The binder covered a surface of the transcriptional regulator MraZ, from Myxococcales, made up of several strands, their adjoining loops and a short stretch of helix. Two helices of the 85-residue minibinder lay against this mix of charged side chains, small hydrophobic patches and exposed backbone. Every structure and effect described here was predicted, and none was measured.

Target sequence: MKGLFFVFRGLHEHLLDDKGRVAFPAGFRETLERLSGKDQFVLTQSLYEPCLVAITEEDFSMQAKKVRSLPASNPAVMEFKRVVIASSCVMSIDKVGRVSIPKELRAYAGLEREVVWAGVIDRIEFWSKARWDERTARRLQDTQTLEKLRNTLEGFGL

Starting binder: GELEEKEEAFDAIVEALKRQIDAANIELLALKPKVDDREEAGIVDEKTEALIEQIEAVLQELDVLHGRADFYAFLRDQARALRAQ

Structure prediction before any mutation:
């Protein structure tokens, strides 16, 4: 792989406890340390999917810097600020490998007992298991969307 | 057919791995409060360290199990796609 030694990859199913804590995947923790040198990351709301997104503090800083340069009068820019920037939290991984998910982020993603961490190269998505499964099932049933996806990806050489 | 047998075999492996993942996650839920309880009581001794080491081992096992489940699910799906041809 060209220059991509440290990416987030794979699906990791875990259980959320009564206090809103969940195991952070050991491999993702290792990758996070190699990318950022820290046992910390930013957790925020996804604008496009009913899930949470985990990214490095550096990547979040880059996104915030970019958004600051955009026209504040644009409704989409303000929505991004409200949904993604305002909801963001720095997460620390404790000594037993858990992260504590704030109540409002749990409500946004509809988190229940069963959850999934999904590594998607430059970031991690964090989902309720139910929402993850529903999205996957819906995508497999939508043949028109699948055909459009195939055509687009072929244009990128995939 | 042979492709159907392969798909079924891979699917059986995925289901077995999912059961192991479930069991490991339940074990984590049982272990982590024990560390919390000992720390709240001010007990930081060799038994507390052993519990933390046990938790770390289960987390590493979960990583392995998830990776294997992903791999065999890919093989199952590949066999399924070939069978549909």
């Amino acid at each position: 792989m060209k220059g991509l030694f440290f990416v987030f990859r794979g699906l990791h199913e875990h259980l959320l406890d009564d206090k809103g804590r969940v195991a952070f995947p050991a491999g993702f923790r290792e990758t996070l340390e190699r990318l950022s040198g820290k046992d910390q990351f930013v957790l925020t709301q996804s604008l496009y999917e009913p899930c949470l997104v985990a990214i490095t503090e550096e990547d979040f800083s880059m996104q915030a810097k970019k958004v600051r340069s955009l026209p504040a009068s644009n409704p989409a820019v303000m929505e991004f600020k409200r949904v993604v920037i305002a909801s963001s939290c720095v997460m620390s991984i404790d000594k037993v490998g858990r992260v504590s998910i704030p109540k409002e982020l749990r409500a946004y993603a509809g988190l229940e007992r069963e959850v999934v961490w999904a590594g998607v190269i430059d970031r991690i998505e964090f989902w309720s298991k139910a929402r993850w499964d529903e999205r996957t099932a819906r995508r497999l049933q939508d043949t028109q969307t699948l055909e459009k996806l195939r055509n687009t990806l072929e244009g990128f050489g995939l | 057919g042979e492709l159907e047998e392969k798909e079924e075999a891979f699917d059986a492996i995925v289901e077995a791995l999912k059961r192991q993942i479930d069991a490991a996650n339940i074990e984590l839920l049982a272990l982590k409060p024990k560390v919390d309880d000992r720390e709240e009581a001010g007990i930081v001794d060799e038994k507390t360290e052993a519990l933390i080491e046990q938790i770390e081992a289960v987390l590493q096992e979960l990583d392995v199990l998830h990776g294997r489940a992903d791999f065999y699910a890919f093989l199952r799906d590949q066999a399924r796609a070939l069978r549909a041809q």

Each variant was built on the best design so far, the incumbent, and compared with it. Substitutions always refer to the binder.

The first variant combined E39N, I55V and L59I. Binder E39 had formed a salt bridge with target K95, I55 had rested on target V96, and L59 had grazed target H14, A23, A26, V96 and G97. Predicted affinity fell sharply, and no reliable pose emerged. Losing the charge pair or reshaping the hydrophobic face could have been responsible, but the effects could not be separated.

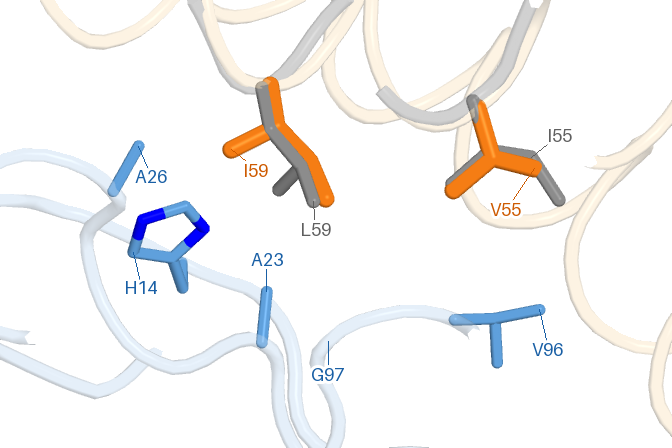
L59I and I55V overlaid on the earlier pose near target H14, A26 and V96, with old side chains gray, new ones orange and target residues blue. The close-ups each come from a single predicted structure, whose polar contacts are dashed; the text goes by what most predictions agree on, which may be fewer bonds.

K32L, on the first helix, replaced a lysine that hydrogen-bonded to the backbone of target V96 and lay against V96 and the like-charged R98. The calculation strongly disfavored it and could not place the binder with confidence. Leucine cannot make that side-chain hydrogen bond, which may have outweighed any relief of charge repulsion.

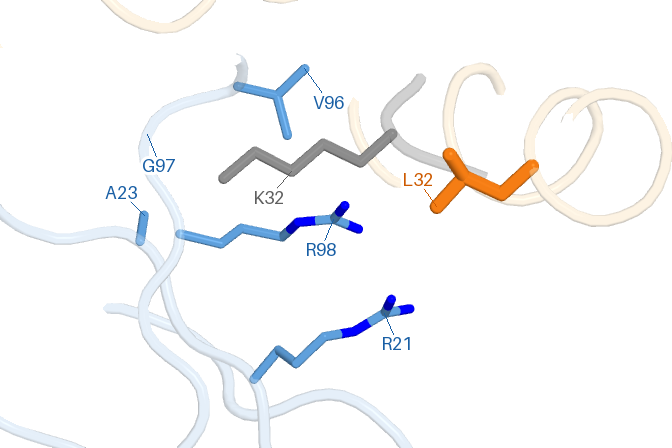
K32L overlaid on the earlier pose near target V96, G97 and R98.

E39R, E56D and D70E were tested together. Binder E39 had paired with target K95, E56 had only brushed it, and D70 had hydrogen-bonded to the backbone of target L11. Computed binding went down steeply, leaving no dependable pose. Arginine facing a lysine and a longer side chain at 70 were both plausible liabilities, though neither was isolated.

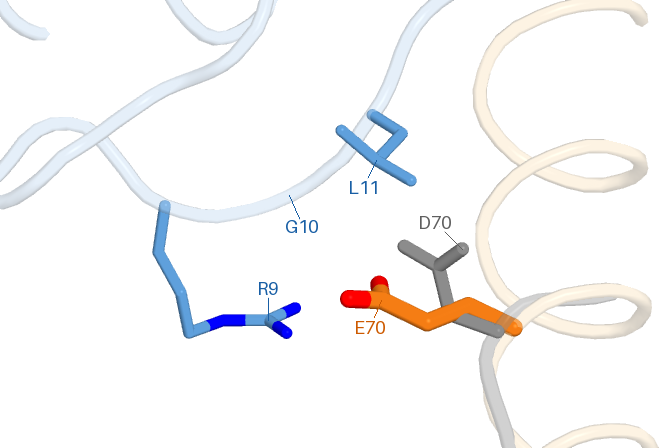
D70E overlaid on the earlier pose near target R9, G10 and L11.

L59V shortened the second-helix leucine that lightly touched target H14, A23, A26, V96 and G97. The modelled interaction became much weaker, and its geometry was uncertain. Such faint contacts hardly explained the loss. Leucine may have filled space between the partners or supported the helix better than a β-branched residue.

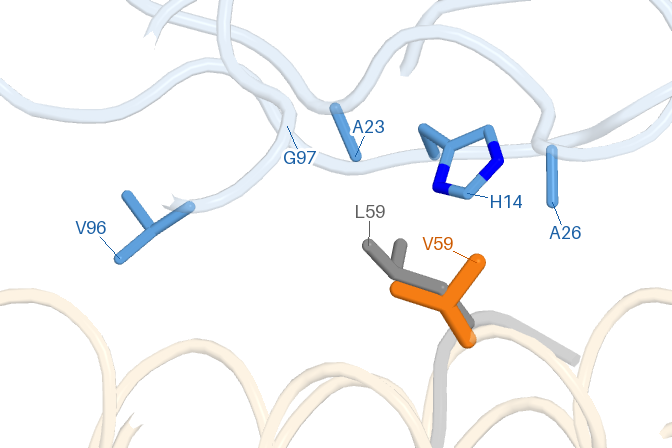
L59V overlaid on the earlier pose near target H14, A23, A26 and V96.

D70N neutralized the second-helix aspartate bonded to the backbone of target L11. Predicted affinity rose, and this variant became the incumbent. N70 kept the hydrogen bond, while binder I52 gained contact with target K95. An amide can both donate and accept hydrogen bonds and is cheaper to bury than a carboxylate, which probably suited a backbone partner.

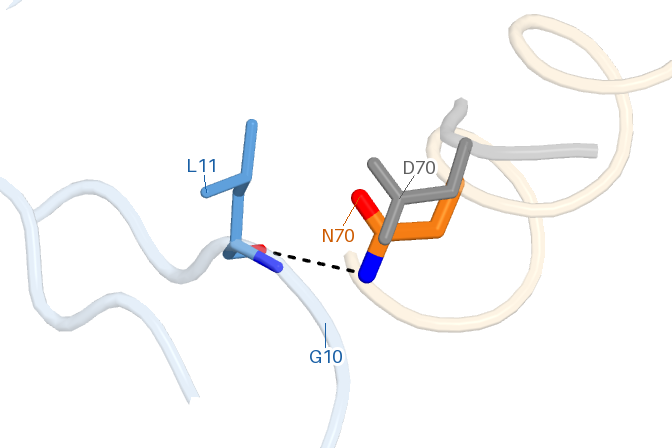
D70N beside target G10 and L11.

H66N altered a second-helix histidine that lay against target H12 and H14 and hydrogen-bonded to H12 and the E13 backbone. It was computed to be highly unfavorable, with no trustworthy pose. The smaller asparagine presumably covered less of this strand than the ring had.

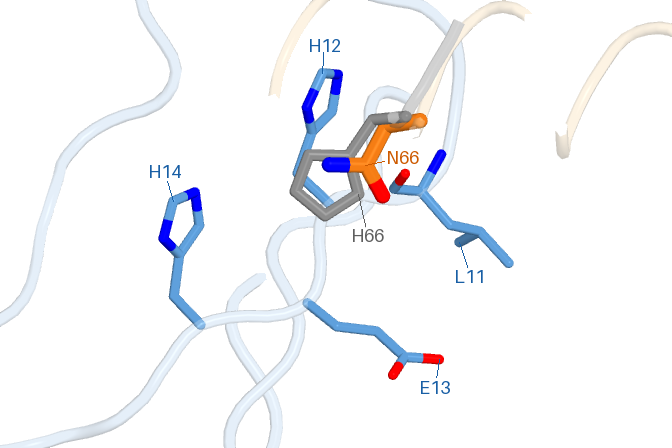
H66N beside target L11, H12, E13 and H14.

L29W enlarged a first-helix leucine that rested on target L15 and D17. Computed binding went down. W29 retained only L15, binder K32 lost its hydrogen bond and packing with target V96, and E39 no longer lay against target K95. The bulky indole may have levered the helix away from that loop.

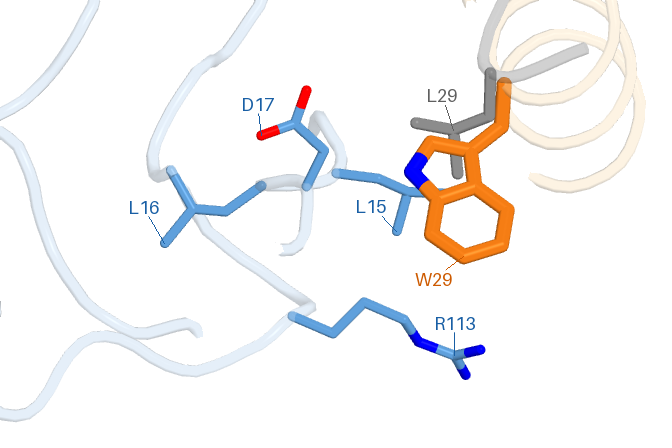
L29W beside target L15, D17 and R113.

D22Y replaced a first-helix aspartate that sat close to the like-charged target E13. The modelled interaction got stronger, and the substitution was carried forward with D70N. Y22 lay against target L15, as did binder I26, and binder K18 reached target E13, although I52 lost its contact with target K95. Removing a repulsion and covering a hydrophobic side chain probably both helped.

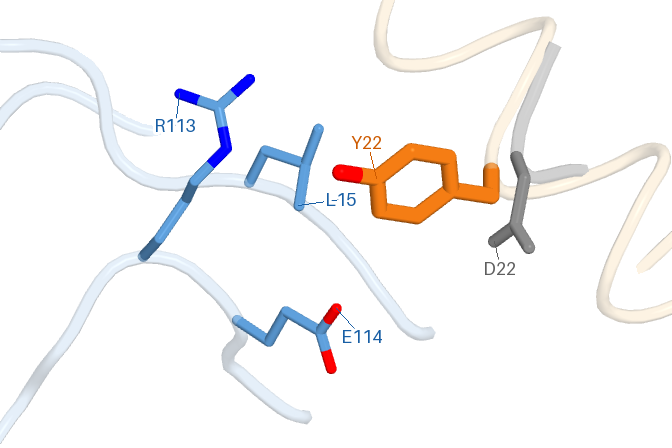
D22Y beside target L15, R113 and E114.

The next variant carried I55V, H66N and N70D. Binder I55 had touched target V96, H66 had engaged target H12, E13 and H14, and N70 had contacted target G10 and the L11 backbone. Predicted affinity fell a long way. V55 still met V96, and N66 touched L11 and H12 and bonded to the E13 backbone, but the hydrogen bond to H12 was gone. D70 kept only the L11 bond, and binder K32 lost its bond to V96. Both H66N and aspartate at 70 had scored poorly in single comparisons, so their costs may have added up.

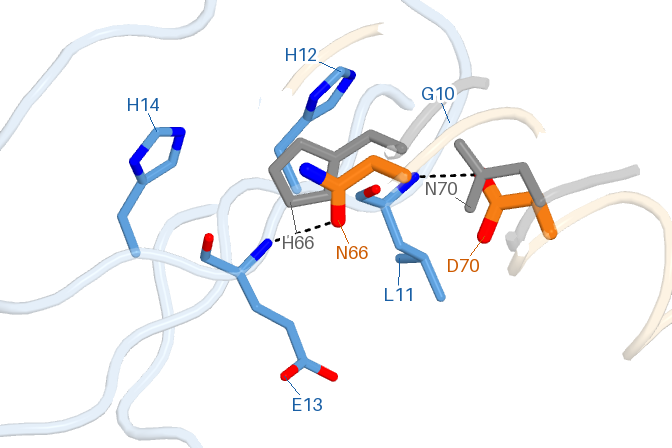
H66N and N70D beside target G10, L11, H12, E13 and H14.

H66N was then tested alone in the Y22 background, again removing the ring that spanned target H12, E13 and H14. The calculation disfavored it, though less severely than before. N66 kept contact with H12 and the bond to the E13 backbone, but lost the H12 hydrogen bond and its packing against E13 and H14. New contacts from binder I21 to target E13 and from N70 to target L11 apparently did not compensate.

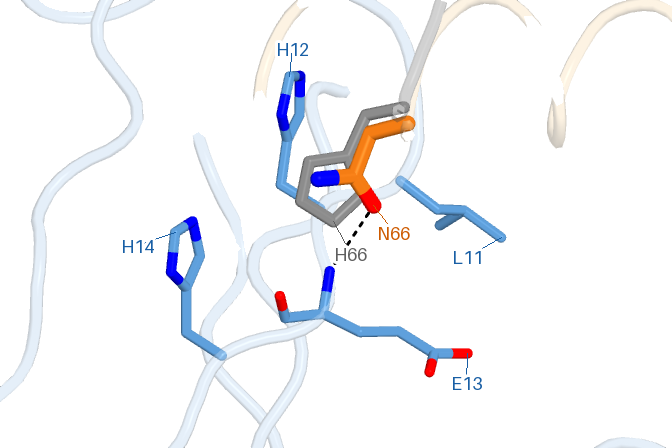
H66N beside target L11, H12, E13 and H14.

K32Y put an aromatic ring in place of the lysine that bonded to the backbone of target V96 and lay against V96 and R98. Computed binding dropped greatly, and no convincing pose was found. With no contacts to inspect, the cause was unclear, but the ring may not have fitted among its existing neighbors.

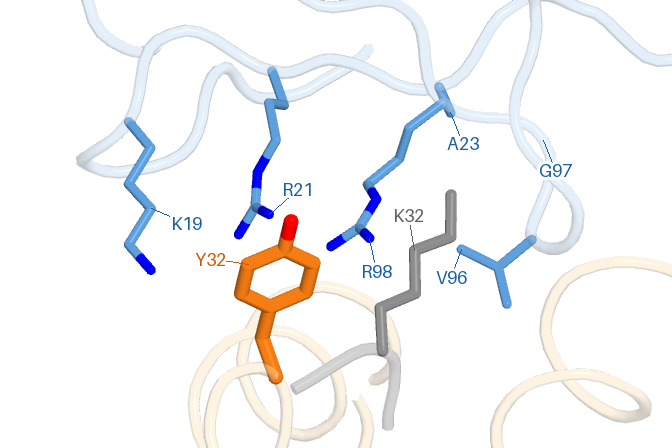
K32Y overlaid on the earlier pose near target R21, V96 and R98.

N25E changed a first-helix asparagine that hydrogen-bonded to target H14 and the E13 backbone while resting on H14 and L15. The modelled interaction got far weaker. E25 kept the H14 and L15 contacts but not the backbone bond. Binder K18, I26 and L29 also lost their packing with target E13, L15 and D17, respectively. Glutamate lacks the amide donor and brought negative charge near E13, either of which could have loosened the helix.

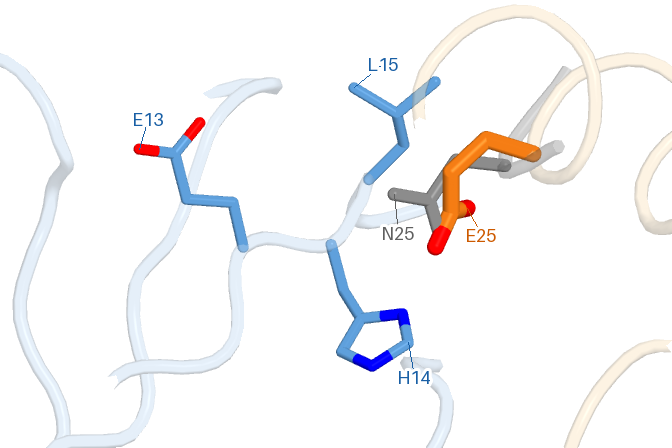
N25E beside target E13, H14 and L15.

I21T, D63Y and N70R came as a set. Binder I21 had skimmed target E13, D63 had touched target A26 and bonded to the G27 backbone, and N70 had met target G10 and the L11 backbone. The set was strongly disfavored by the calculation, and the binder had no well-defined position. Two short backbone-binding residues had become bulky ones, a likely but unproven cause.

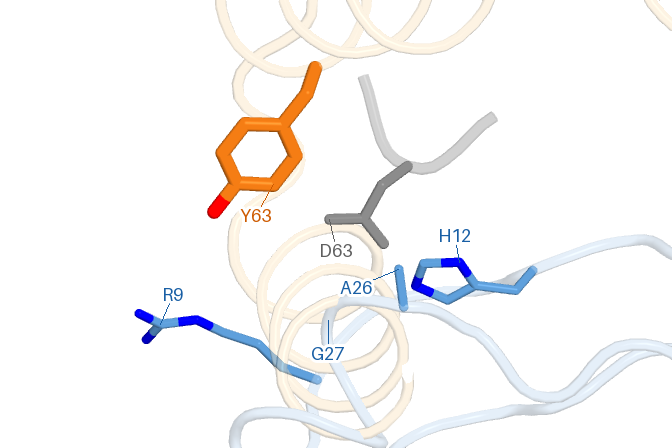
D63Y overlaid on the earlier pose near target H12, A26 and G27.

Another variant joined K32Y, Q60M and L62V. Binder K32 had engaged target V96 and R98, Q60 had scarcely reached target A26, and L62 had rested on target H14. Predicted affinity rose, and all three substitutions entered the incumbent. Y32 preserved the V96 backbone bond and the packing on V96 and R98, while M60 and V62 only grazed A26 and H14. Binder I52 gained contact with V96 as V35 lost it, and H66 gave up its H12 hydrogen bond and H14 contact. Since K32Y alone had been very unfavorable, the gain depended on one or both companions. The smaller V62 may have let the helices settle around the tyrosine.

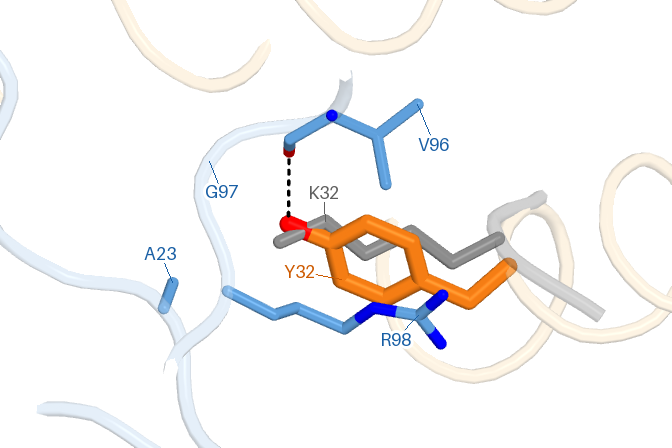
K32Y beside target A23, V96, G97 and R98.

N25L, L29F and N70W introduced three hydrophobic side chains. Binder N25 had bonded to target H14 and the E13 backbone, L29 had touched target L15, and N70 had bonded to the target L11 backbone. Computed binding went down markedly, with no credible pose. Lost amide hydrogen bonds and added bulk were both possible reasons.

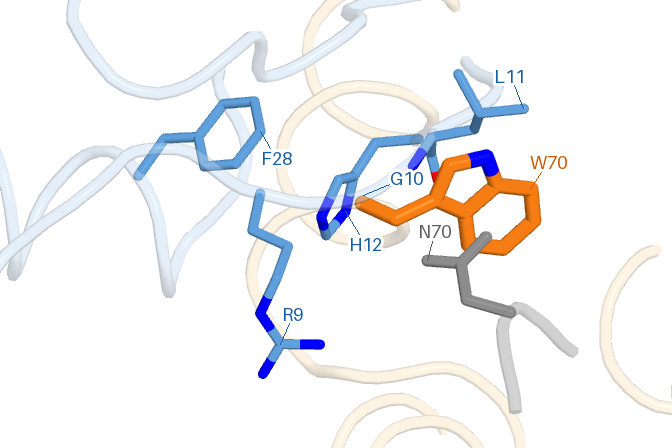
N70W overlaid on the earlier pose near target G10, L11 and H12.

E39L removed the first-helix glutamate that formed a salt bridge with target K95. Predicted affinity was essentially unchanged, and the incumbent was retained. L39 made no persistent target contact, suggesting that the salt bridge contributed little in this background.

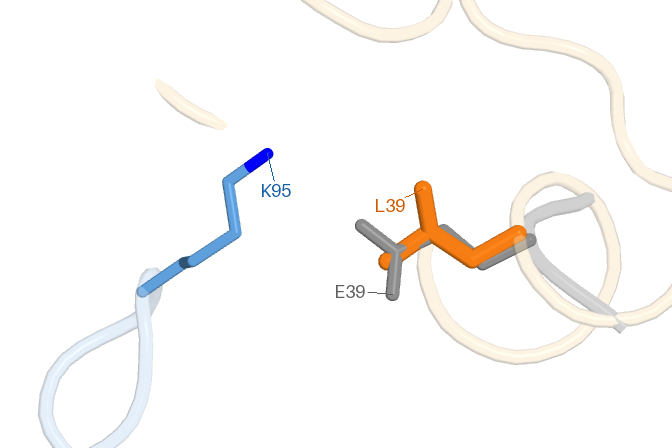
E39L beside target K95.

The best design overall carried D22Y, K32Y, Q60M, L62V and D70N. It had a confidently modelled interface and was predicted to bind far better than the starting binder.

Final binder: GELEEKEEAFDAIVEALKRQIYAANIELLALYPKVDDREEAGIVDEKTEALIEQIEAVLMEVDVLHGRANFYAFLRDQARALRAQ

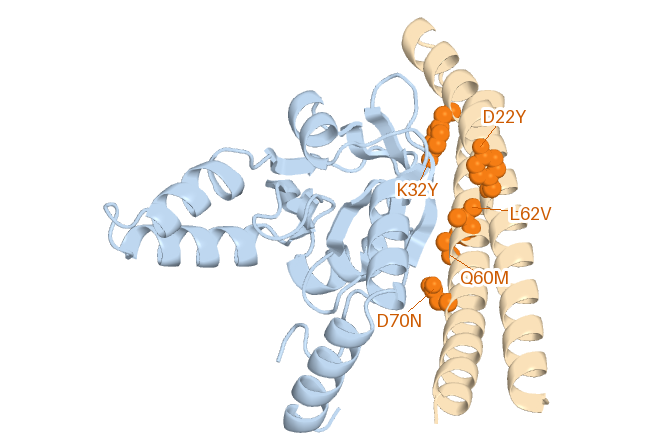
The final complex, with the target pale blue, the binder pale orange and side chains that differ from the start shown as orange spheres.

On this target, the predictions favored polar side chains matched to the exposed backbone from L11 to E13: asparagine at binder positions 25 and 70, and histidine at 66. Target L15 was covered by binder Y22, I26 and L29, with leucine preferred over tryptophan at 29. Target V96 was met by binder I52 and I55 and by a hydrogen-bonding residue at 32, where tyrosine was favored only in the company of M60 and V62. Leucine was preferred to valine at binder position 59, despite its light contacts.

In the final model, binder D36 paired with target R21 and R98, K18 paired with target E13, and D63 bonded to target H12 and the G27 backbone, although none of these was varied alone. The salt bridge from binder E39 to target K95 appeared dispensable. The calculations argued against acidic residues at binder positions 22, 25 and 70, against leucine at 32, and against trading the ring at 66 for asparagine.